The target is a MoaF-like domain-containing protein from Hyphomicrobiales, possibly just one domain of it. Its site combines strand segments with neighbouring loops.

Target sequence: MTKHCLPVGLEIDVSYPNFHVSLSLLSASLLQFEIKEGPFARTEIVVIEVLPLGNGVFIMSWREKDGATVTNVQDYDRGLVYSFATLPMDSSCE

Starting antibody Fv: VH: EVQLVESGGGLVQPGGSLRLSCAASGFSLDVRSIHWVRQAPGKGLEWVASIFATFGLTSYADSVKGRFTISADTSKNTAYLQMNSLRAEDTAVYYCARNRKFRFRPGRSDISLDYWGQGTLVTVSS VL: DIQMTQSPSSLSASVGDRVTITCRASQSTSSYVAWYQQKPGKAPKLLIYSDTTLQSGVPSRFSGSRSGTDFTLTISSLQPEDFATYYCQQSNSYSPSLTFGQGTKVEIK

The two are predicted to dock like this:
């Protein structure tokens, strides 16, 4: 059942209204993200958990070095995402 | 260098079959989807089908559903379009094209085709 | 299903002219538009994606914009190599399908 795993080497961009993030899947459990500009600009490697939902839809979640948590629902069938993040000072409504 | 090369076009009678190939180089079908787009003589572009092989995702235009089957062999980095029960209105140049690197947006699709092959002509005529 | 209607179907223009091509979606849409150029006997070439973003290697005289369900491709100063047919294309946020406009042929006056 190879369809339940994201391919290593996958690169995607996620475009939010106020900033852009580049994601690179380095291994089954390691993701590099890069934010090039703005107050959150940085590159970080995070340990991810991935839950396949079927039909090319995946939940991906991780914790960042500053304590933030991110959960993405990635839909490769329709080419869209839903993202949720929390920070030590919560900004989940964004 | 990214390249896509279509082959397998030709002359076929109505009701016949052809299989088109789209050989990709310079990138892997593991991380990109392939689209077939056709253009009837003197007409515009019409999307036909797509495949994202790694996820087993396929989609078809209503005009070809049940007659055409898209597939891929990732070990050969090649996509295929099996065309059955061909009709005169299927006469067209068939292009394969690559999905641009995914740019995911919250709740909005953003798909475009950044590299195209040169096309292969399919003529369905008695 | 989303339908894309381009206008005009064809136009005649001179080198140096400002050219505007409009594509209208049949419904308010949650997805982005791409623009392609096609010269006779050649495959289409991506010009603009994500409504307004120029593809690498495309001259800056090309630009795209969006207002509601109206999408516009503008060529600020038409060059001899710009005589071609132009297509808009939208993806469907509800199913993995693509829709092209019927095309706009730009001819020399």
């Amino acid at each position: 059942m190879t369809k339940h795993c994201l391919p290593v080497g996958l690169e995607i961009d996620v475009s939010y209204p106020n900033f852009h993030v580049s994601l690179s899947l380095l291994s089954a459990s390691l993701l590099q993200f890069e934010i090039k500009e703005g107050p959150f600009a940085r590159t970080e490697i995070v340990v991810i958990e991935v839950l396949p939902l079927g039909n090319g839809v995946f939940i991906m979640s991780w914790r960042e070095k500053d304590g933030a948590t991110v959960t993405n629902v990635q839909d490769y069938d329709r080419g869209l995402v839903y993202s949720f993040a929390t920070l030590p000072m919560d900004s989940s409504c964004e | 260098e990214v390249q896509l090369v279509e082959s397998g076009g030709g002359l076929v009678q109505p009701g016949g079959s052809l299989r088109l190939s789209c050989a990709a180089s310079g990138f892997s079908l593991d991380v990109r989807s392939i689209h077939w787009v056709r253009q009837a003589p003197g007409k515009g572009l019409e999307w036909v089908a797509s495949i994202f092989a790694t996820f087993g995702l396929t989609s078809y235009a209503d005009s070809v559903k049940g007659r055409f089957t898209i597939s891929a062999d990732t070990s050969k980095n090649t996509a295929y379009l099996q065309m059955n029960s061909l009709r005169a209105e299927d006469t067209a140049v068939y292009y394969c094209a690559r999905n641009r690197k995914f740019r995911f947006r919250p709740g909005r699709s953003d798909i475009s085709l950044d590299y195209w092959g040169q096309g292969t002509l399919v003529t369905v005529s008695s | 299903d989303i339908q894309m209607t381009q206008s005009p179907s064809s136009l005649s223009a001179s080198v140096g002219d400002r050219v505007t091509i409009t594509c209208r979606a049949s419904q308010s849409t949650s997805s982005y538009v791409a623009w392609y150029q096609q010269k006779p006997g050649k495959a289409p070439k991506l010009l603009i994606y994500s409504d307004t973003t120029l593809q690498s290697g495309v001259p800056s005289r090309f630009s795209g914009s969006r207002s509601g369900t109206d999408f516009t491709l503008t060529i600020s100063s038409l060059q001899p190599e710009d005589f071609a047919t132009y297509y808009c294309q939208q993806s469907n946020s509800y199913s993995p399908s693509l829709t092209f406009g019927q095309g706009t042929k730009v001819e020399i006056k």

Nothing here is measured: all structures and binding effects are computed. Antibody residues are labelled heavy or light and numbered sequentially along each chain; unlabelled residues are the target's. Each candidate is built from, and compared with, the best design so far, called the incumbent.

## Candidate 1

Q: Heavy Gly107 makes a backbone hydrogen bond with Val81, and light Ser93 grazes Arg78 and Leu80. Would heavy Gly107Glu + light Ser93Thr be preferred over the incumbent?

A: No, the incumbent is predicted to bind better. No reliable pose emerges. The added negative charge may be unwelcome, but neither mutation is tested alone.

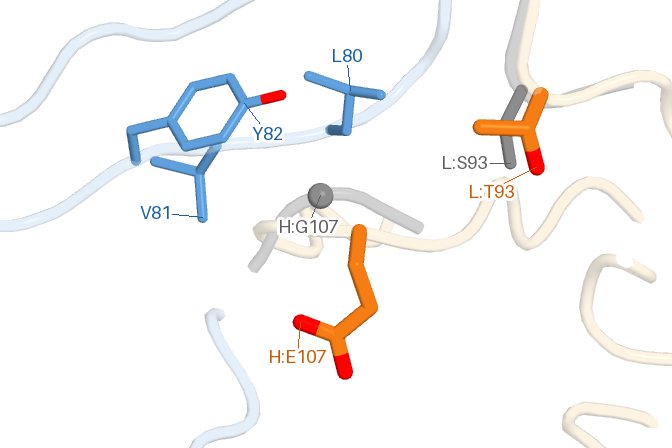
Heavy Gly107Glu + light Ser93Thr overlaid near Leu80, Val81 and Tyr82, with old side chains gray, new ones orange and target residues blue. The close-ups each come from a single predicted structure, whose polar contacts are dashed; a bond that most other predictions lack is treated as absent in the text.

## Candidate 2

Q: Heavy Lys101 pairs with Asp13, heavy Phe104 packs among Ile12, Tyr76 and Val81, and heavy Gly107 and Ser109 hydrogen-bond to the target backbone. Say we engineer heavy Lys101Asn + Phe104Asn + Gly107Leu + Ser109Phe: gain, loss or no real change?

A: A large predicted loss, with placement uncertain. Removing a salt bridge and hydrophobic packing together is a plausible cause.

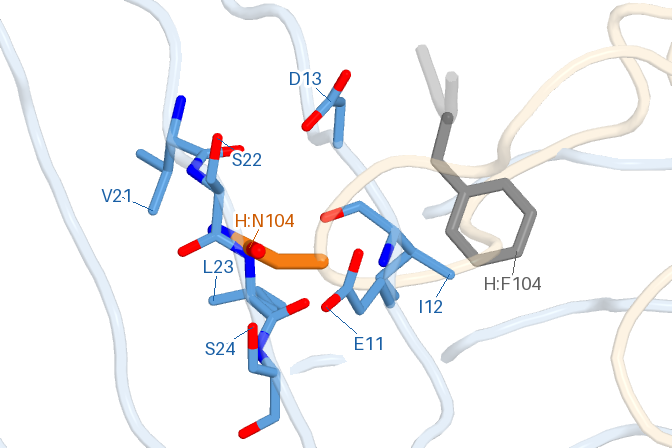
Heavy Phe104Asn overlaid, with Glu11, Ile12 and Asp13.

## Candidate 3

Q: Heavy Phe55 rests against Leu6, Gly56, Phe58 and Tyr76, while heavy Lys101 forms a salt bridge with Asp13. How is binding affected by heavy Phe55Leu + Lys101Arg?

A: Positively, the model predicts, and this becomes the incumbent. Heavy Leu55 keeps the hydrophobic partners, while heavy Arg101 bridges both Glu11 and Asp13 and hydrogen-bonds to Ser22. Arginine's broad charged tip probably suits the paired acids, though the mutations' shares cannot be separated.

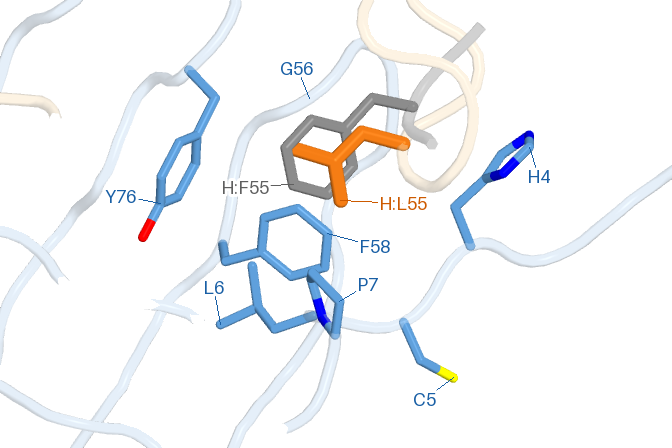
Heavy Phe55Leu beside Leu6, Phe58 and Tyr76.

## Candidate 4

Q: Heavy Leu55 contacts Leu6, Phe58 and Tyr76, and heavy Phe102 contacts Ile12 and Tyr76. Heavy Pro106 and light Ser95 only skim the target. What's the likely effect of heavy Leu55Gln + Phe102Asn + Pro106Arg + light Ser95Tyr?

A: Likely a large loss in binding. The model cannot settle on a pose, perhaps because polar amides replace both hydrophobic side chains.

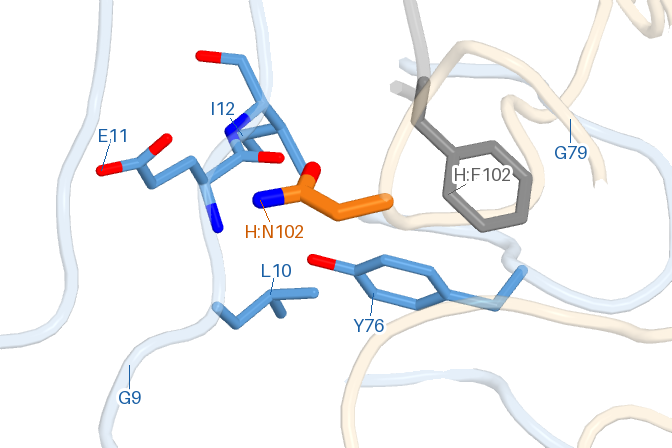
Heavy Phe102Asn overlaid near Leu10, Ile12 and Tyr76.

## Candidate 5

Q: Heavy Arg101 holds Glu11 and Asp13, and heavy Phe104 nestles against Ile12, Tyr76 and Val81. Would heavy Arg101Asn + Phe104His be preferred?

A: No, the incumbent is expected to bind better. The pose shifts: heavy Asn101 hydrogen-bonds to Ser15, and heavy His104 moves to Tyr16, Tyr82 and Ser83. These contacts apparently fail to replace the salt bridges and original packing.

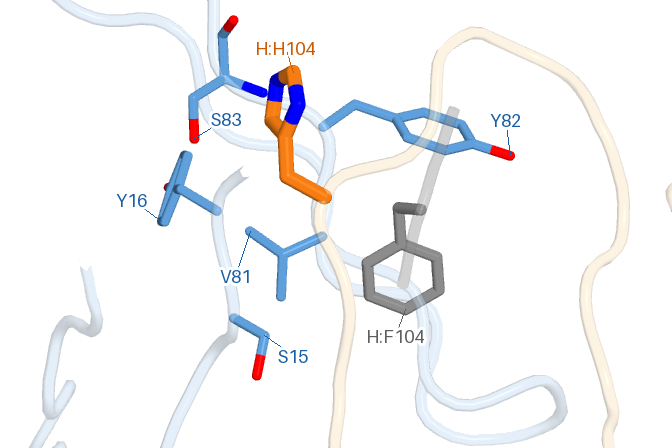
Heavy Phe104His near Tyr16, Tyr82 and Ser83, with the two binders superimposed.

## Candidate 6

Q: Heavy Ser59, in CDR-H2, just brushes Asp77. Say we introduce heavy Ser59Leu: gain, loss or no real change?

A: A large computed loss, without a dependable pose. So faint a contact explains little, though a bulkier, nonpolar group may sit poorly beside the acid.

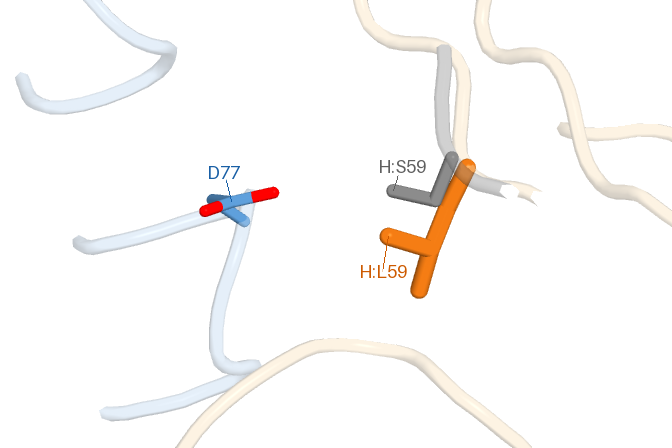
Heavy Ser59Leu beside Asp77.

## Candidate 7

Q: Heavy Phe104 packs on Ile12, Val14, Tyr76 and Gly79 through Val81, with backbone bonds to Asp13 and Ser15. How is binding affected by heavy Phe104Leu?

A: Positively, by prediction, so the mutation is kept. Leucine retains those bonds and most of the packing, and reaches Gln74. Heavy Arg103 gains a salt bridge with Asp13, and heavy Arg105 a backbone bond with Val81. A smaller hydrophobe may let CDR-H3 seat better.

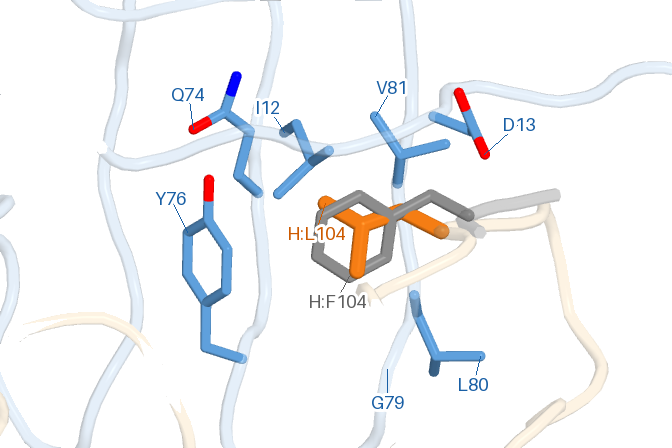
Heavy Phe104Leu among Ile12, Gln74, Tyr76 and Val81.

## Candidate 8

Q: Heavy Arg105 leans on Ser15 and makes backbone bonds with Gly79 and Val81. What's the likely effect of heavy Arg105Gln?

A: Likely a loss in binding. The backbone bonds survive, but the Ser15 packing goes, as do heavy Arg103's salt bridge and heavy Pro106's contact with Tyr16. Glutamine may subtly unsettle its neighbours.

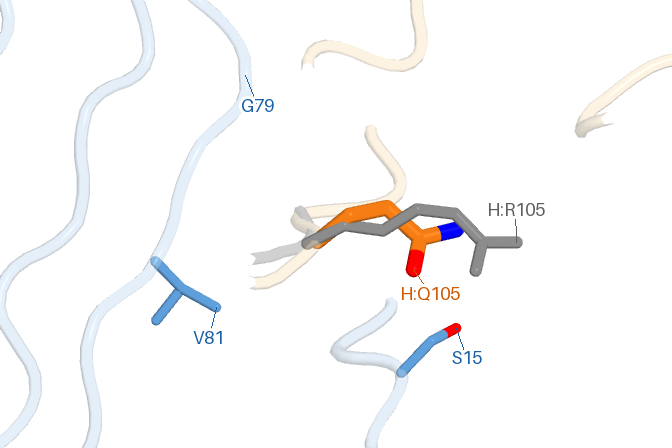
Heavy Arg105Gln with Ser15, Gly79 and Val81.

## Candidate 9

Q: Heavy Leu55 sits against Leu6, Phe58 and Tyr76. Would heavy Leu55Gln alone be preferred?

A: No, the incumbent is predicted to bind far better, and the candidate finds no convincing pose. Glutamine is similar in size, so polarity is the probable problem on this greasy patch.

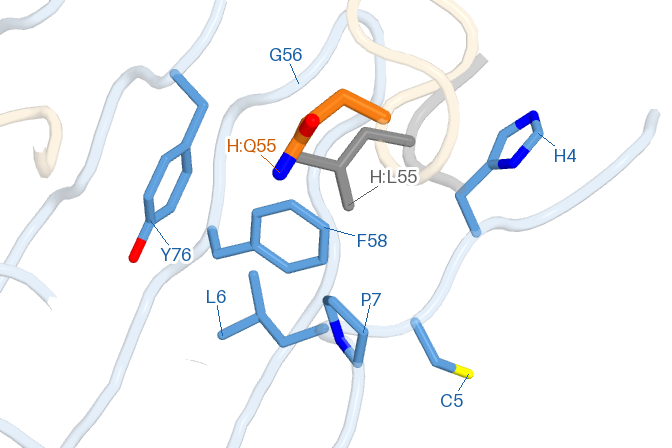
Heavy Leu55Gln overlaid near Leu6, Phe58 and Tyr76.

## Candidate 10

Q: Heavy Arg101 pairs with Glu11 and Asp13, heavy Arg103 pairs with Asp13, heavy Pro106 meets Tyr16, and heavy Gly107 grazes Leu80 and Tyr82. Say we engineer heavy Arg101Phe + Arg103Phe + Pro106Ile + Gly107Phe: gain, loss or no real change?

A: A large modelled loss, with no trustworthy placement. Aromatic rings cannot form salt bridges, which probably leaves the target's acids without partners.

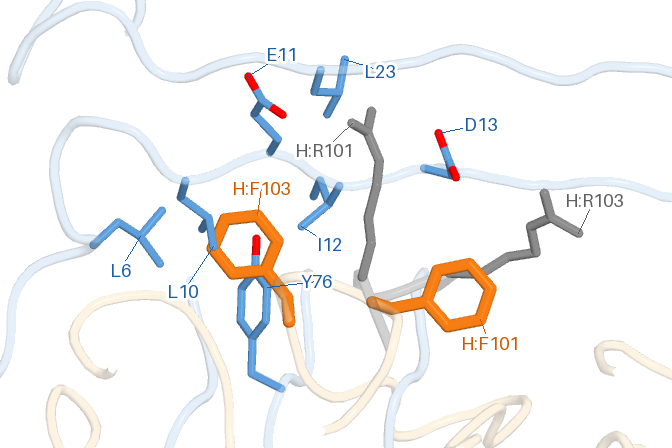
Heavy Arg101Phe + Arg103Phe overlaid near Glu11, Ile12 and Asp13.

## Candidate 11

Q: Heavy Val31 covers Pro7 and Leu10, heavy Leu57 meets Asn55, Tyr76 and Asp77, heavy Phe102 packs on Ile12 and Tyr76, and heavy Arg108 skims Leu80. How is binding affected by heavy Val31Ser + Leu57Met + Phe102Trp + Arg108Tyr?

A: Very negatively, the model suggests, and the pose is unresolved. Serine may sacrifice packing and tryptophan may crowd the site, but neither is isolated.

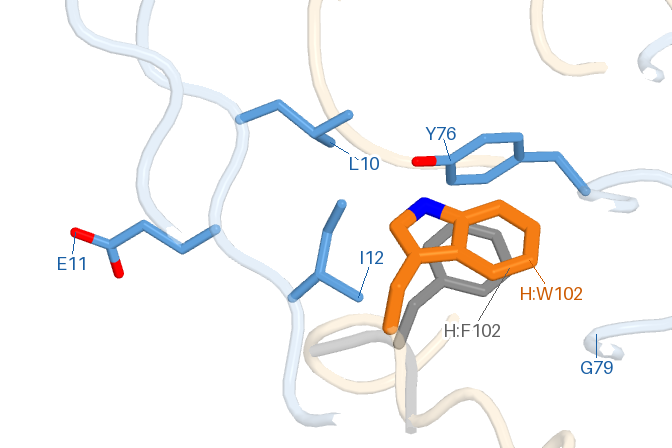
Heavy Phe102Trp near Leu10, Ile12 and Tyr76.

## Candidate 12

Q: Heavy Arg105 touches Ser15 and bonds to Gly79 and Val81, heavy Ser109 hydrogen-bonds to Arg78's backbone, and heavy Asp30 and Gly107 make only glancing contact. What's the likely effect of heavy Asp30Ser + Arg105Thr + Gly107Arg + Ser109Asn?

A: Likely a gain in binding, and all four carry forward. Heavy Thr105 keeps the backbone bonds; the other three hardly touch the target. Heavy Phe102 gains Leu10, light Tyr94 gains Arg78, and heavy Arg103 trades its salt bridge for a hydrogen bond to Ser15. Threonine's preference for extended backbones could help, but no mutation can be singled out.

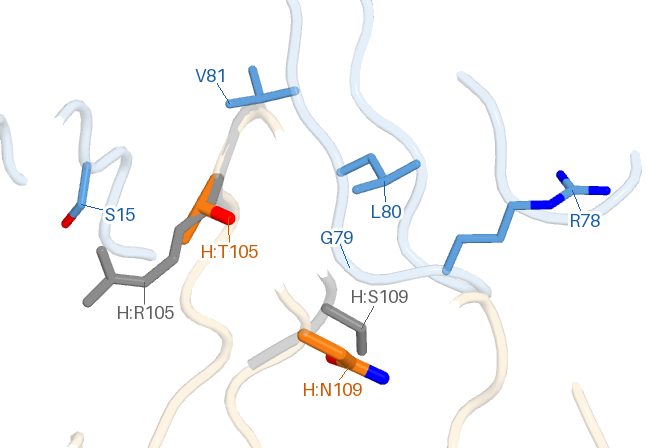
Heavy Arg105Thr + Ser109Asn near Arg78, Gly79 and Val81.

## Candidate 13

Q: Heavy Leu55 still packs on Leu6, Phe58 and Tyr76. Would heavy Leu55Pro be preferred?

A: No, predicted binding is far better for the incumbent. Of those partners, proline keeps only Phe58. Its short ring probably cannot span the patch and may distort CDR-H2.

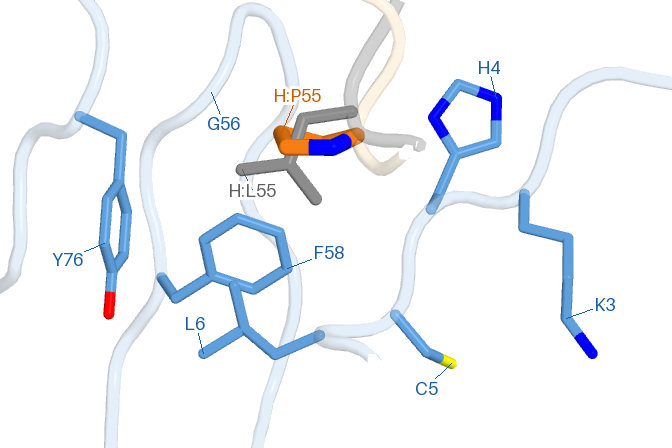
Heavy Leu55Pro with Leu6, Phe58 and Tyr76.

## Candidate 14

Q: Heavy Asn99, at the base of CDR-H3, has no persistent target contact. Say we introduce heavy Asn99Gln: gain, loss or no real change?

A: A predicted gain, making this the incumbent. Glutamine has no lasting contact either, and some packing elsewhere disappears. The contacts do not explain the result; better internal support of the loop is one possibility.

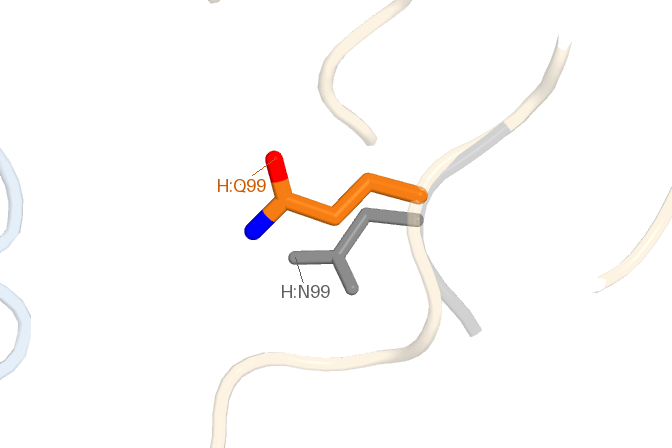
Heavy Asn99Gln, with no target residue close enough to draw.

## Candidate 15

Q: Heavy Thr54 contacts His4 and Pro7, heavy Leu104 packs among Ile12, Tyr76 and Val81, and heavy Arg108 and light Ser93 brush the target. How is binding affected by heavy Thr54Lys + Leu104Ile + Arg108Gln + light Ser93Gln?

A: Very negatively, in the model, which yields no firm pose. Isoleucine's branching or lysine's length may spoil the fit, but the cause remains open.

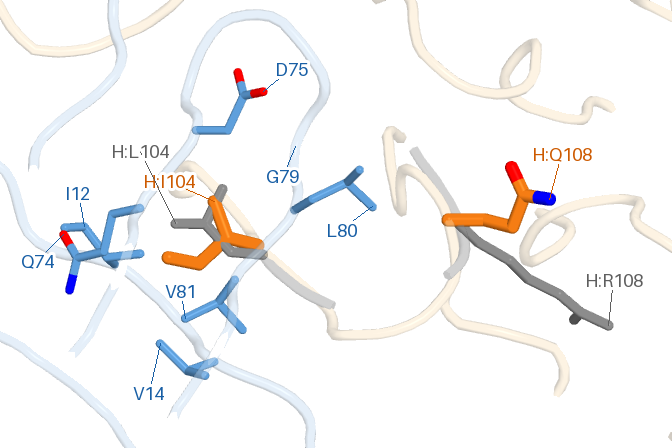
Heavy Leu104Ile + Arg108Gln near Ile12, Gln74 and Val81.

## What the target wants

Candidate 14 is best overall, with a confidently modelled interface and far better predicted binding than the start. It carries heavy Asp30Ser + Phe55Leu + Asn99Gln + Lys101Arg + Phe104Leu + Arg105Thr + Gly107Arg + Ser109Asn.

Final sequence: VH: EVQLVESGGGLVQPGGSLRLSCAASGFSLSVRSIHWVRQAPGKGLEWVASIFATLGLTSYADSVKGRFTISADTSKNTAYLQMNSLRAEDTAVYYCARQRRFRLTPRRNDISLDYWGQGTLVTVSS VL: DIQMTQSPSSLSASVGDRVTITCRASQSTSSYVAWYQQKPGKAPKLLIYSDTTLQSGVPSRFSGSRSGTDFTLTISSLQPEDFATYYCQQSNSYSPSLTFGQGTKVEIK

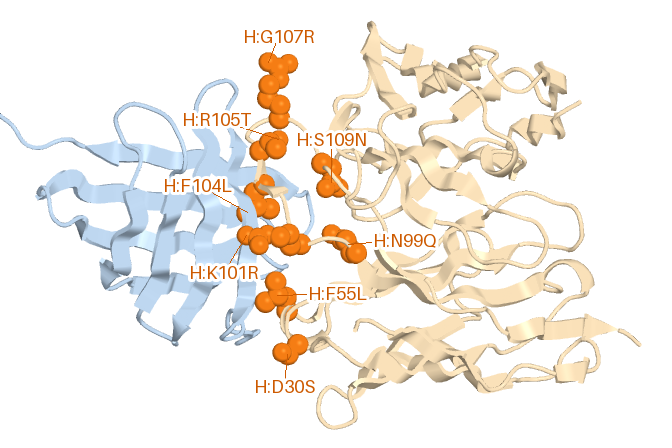
The final complex, target pale blue and binder pale orange, with side chains that differ from the start as orange spheres.

The predictions favor a heavy-chain interface centred on CDR-H3, with backbone bonds from heavy Phe102, Leu104 and Thr105 to Asp13, Ser15, Gly79 and Val81. They prefer leucine to phenylalanine at heavy 104, against Ile12, Tyr76 and Val81, and a hydrophobe such as leucine at heavy 55, against Leu6, Phe58 and Tyr76. The best design also places heavy Arg101 opposite Glu11 and Asp13, and retains nonpolar packing from heavy Val31, Leu57, Phe102 and Pro106.

They disfavor glutamine or proline at heavy 55, leucine at heavy 59 and glutamine at heavy 105. Removing the charge at heavy 101, or making heavy 102 or 104 polar, also looks risky, although that evidence comes only from combined mutations.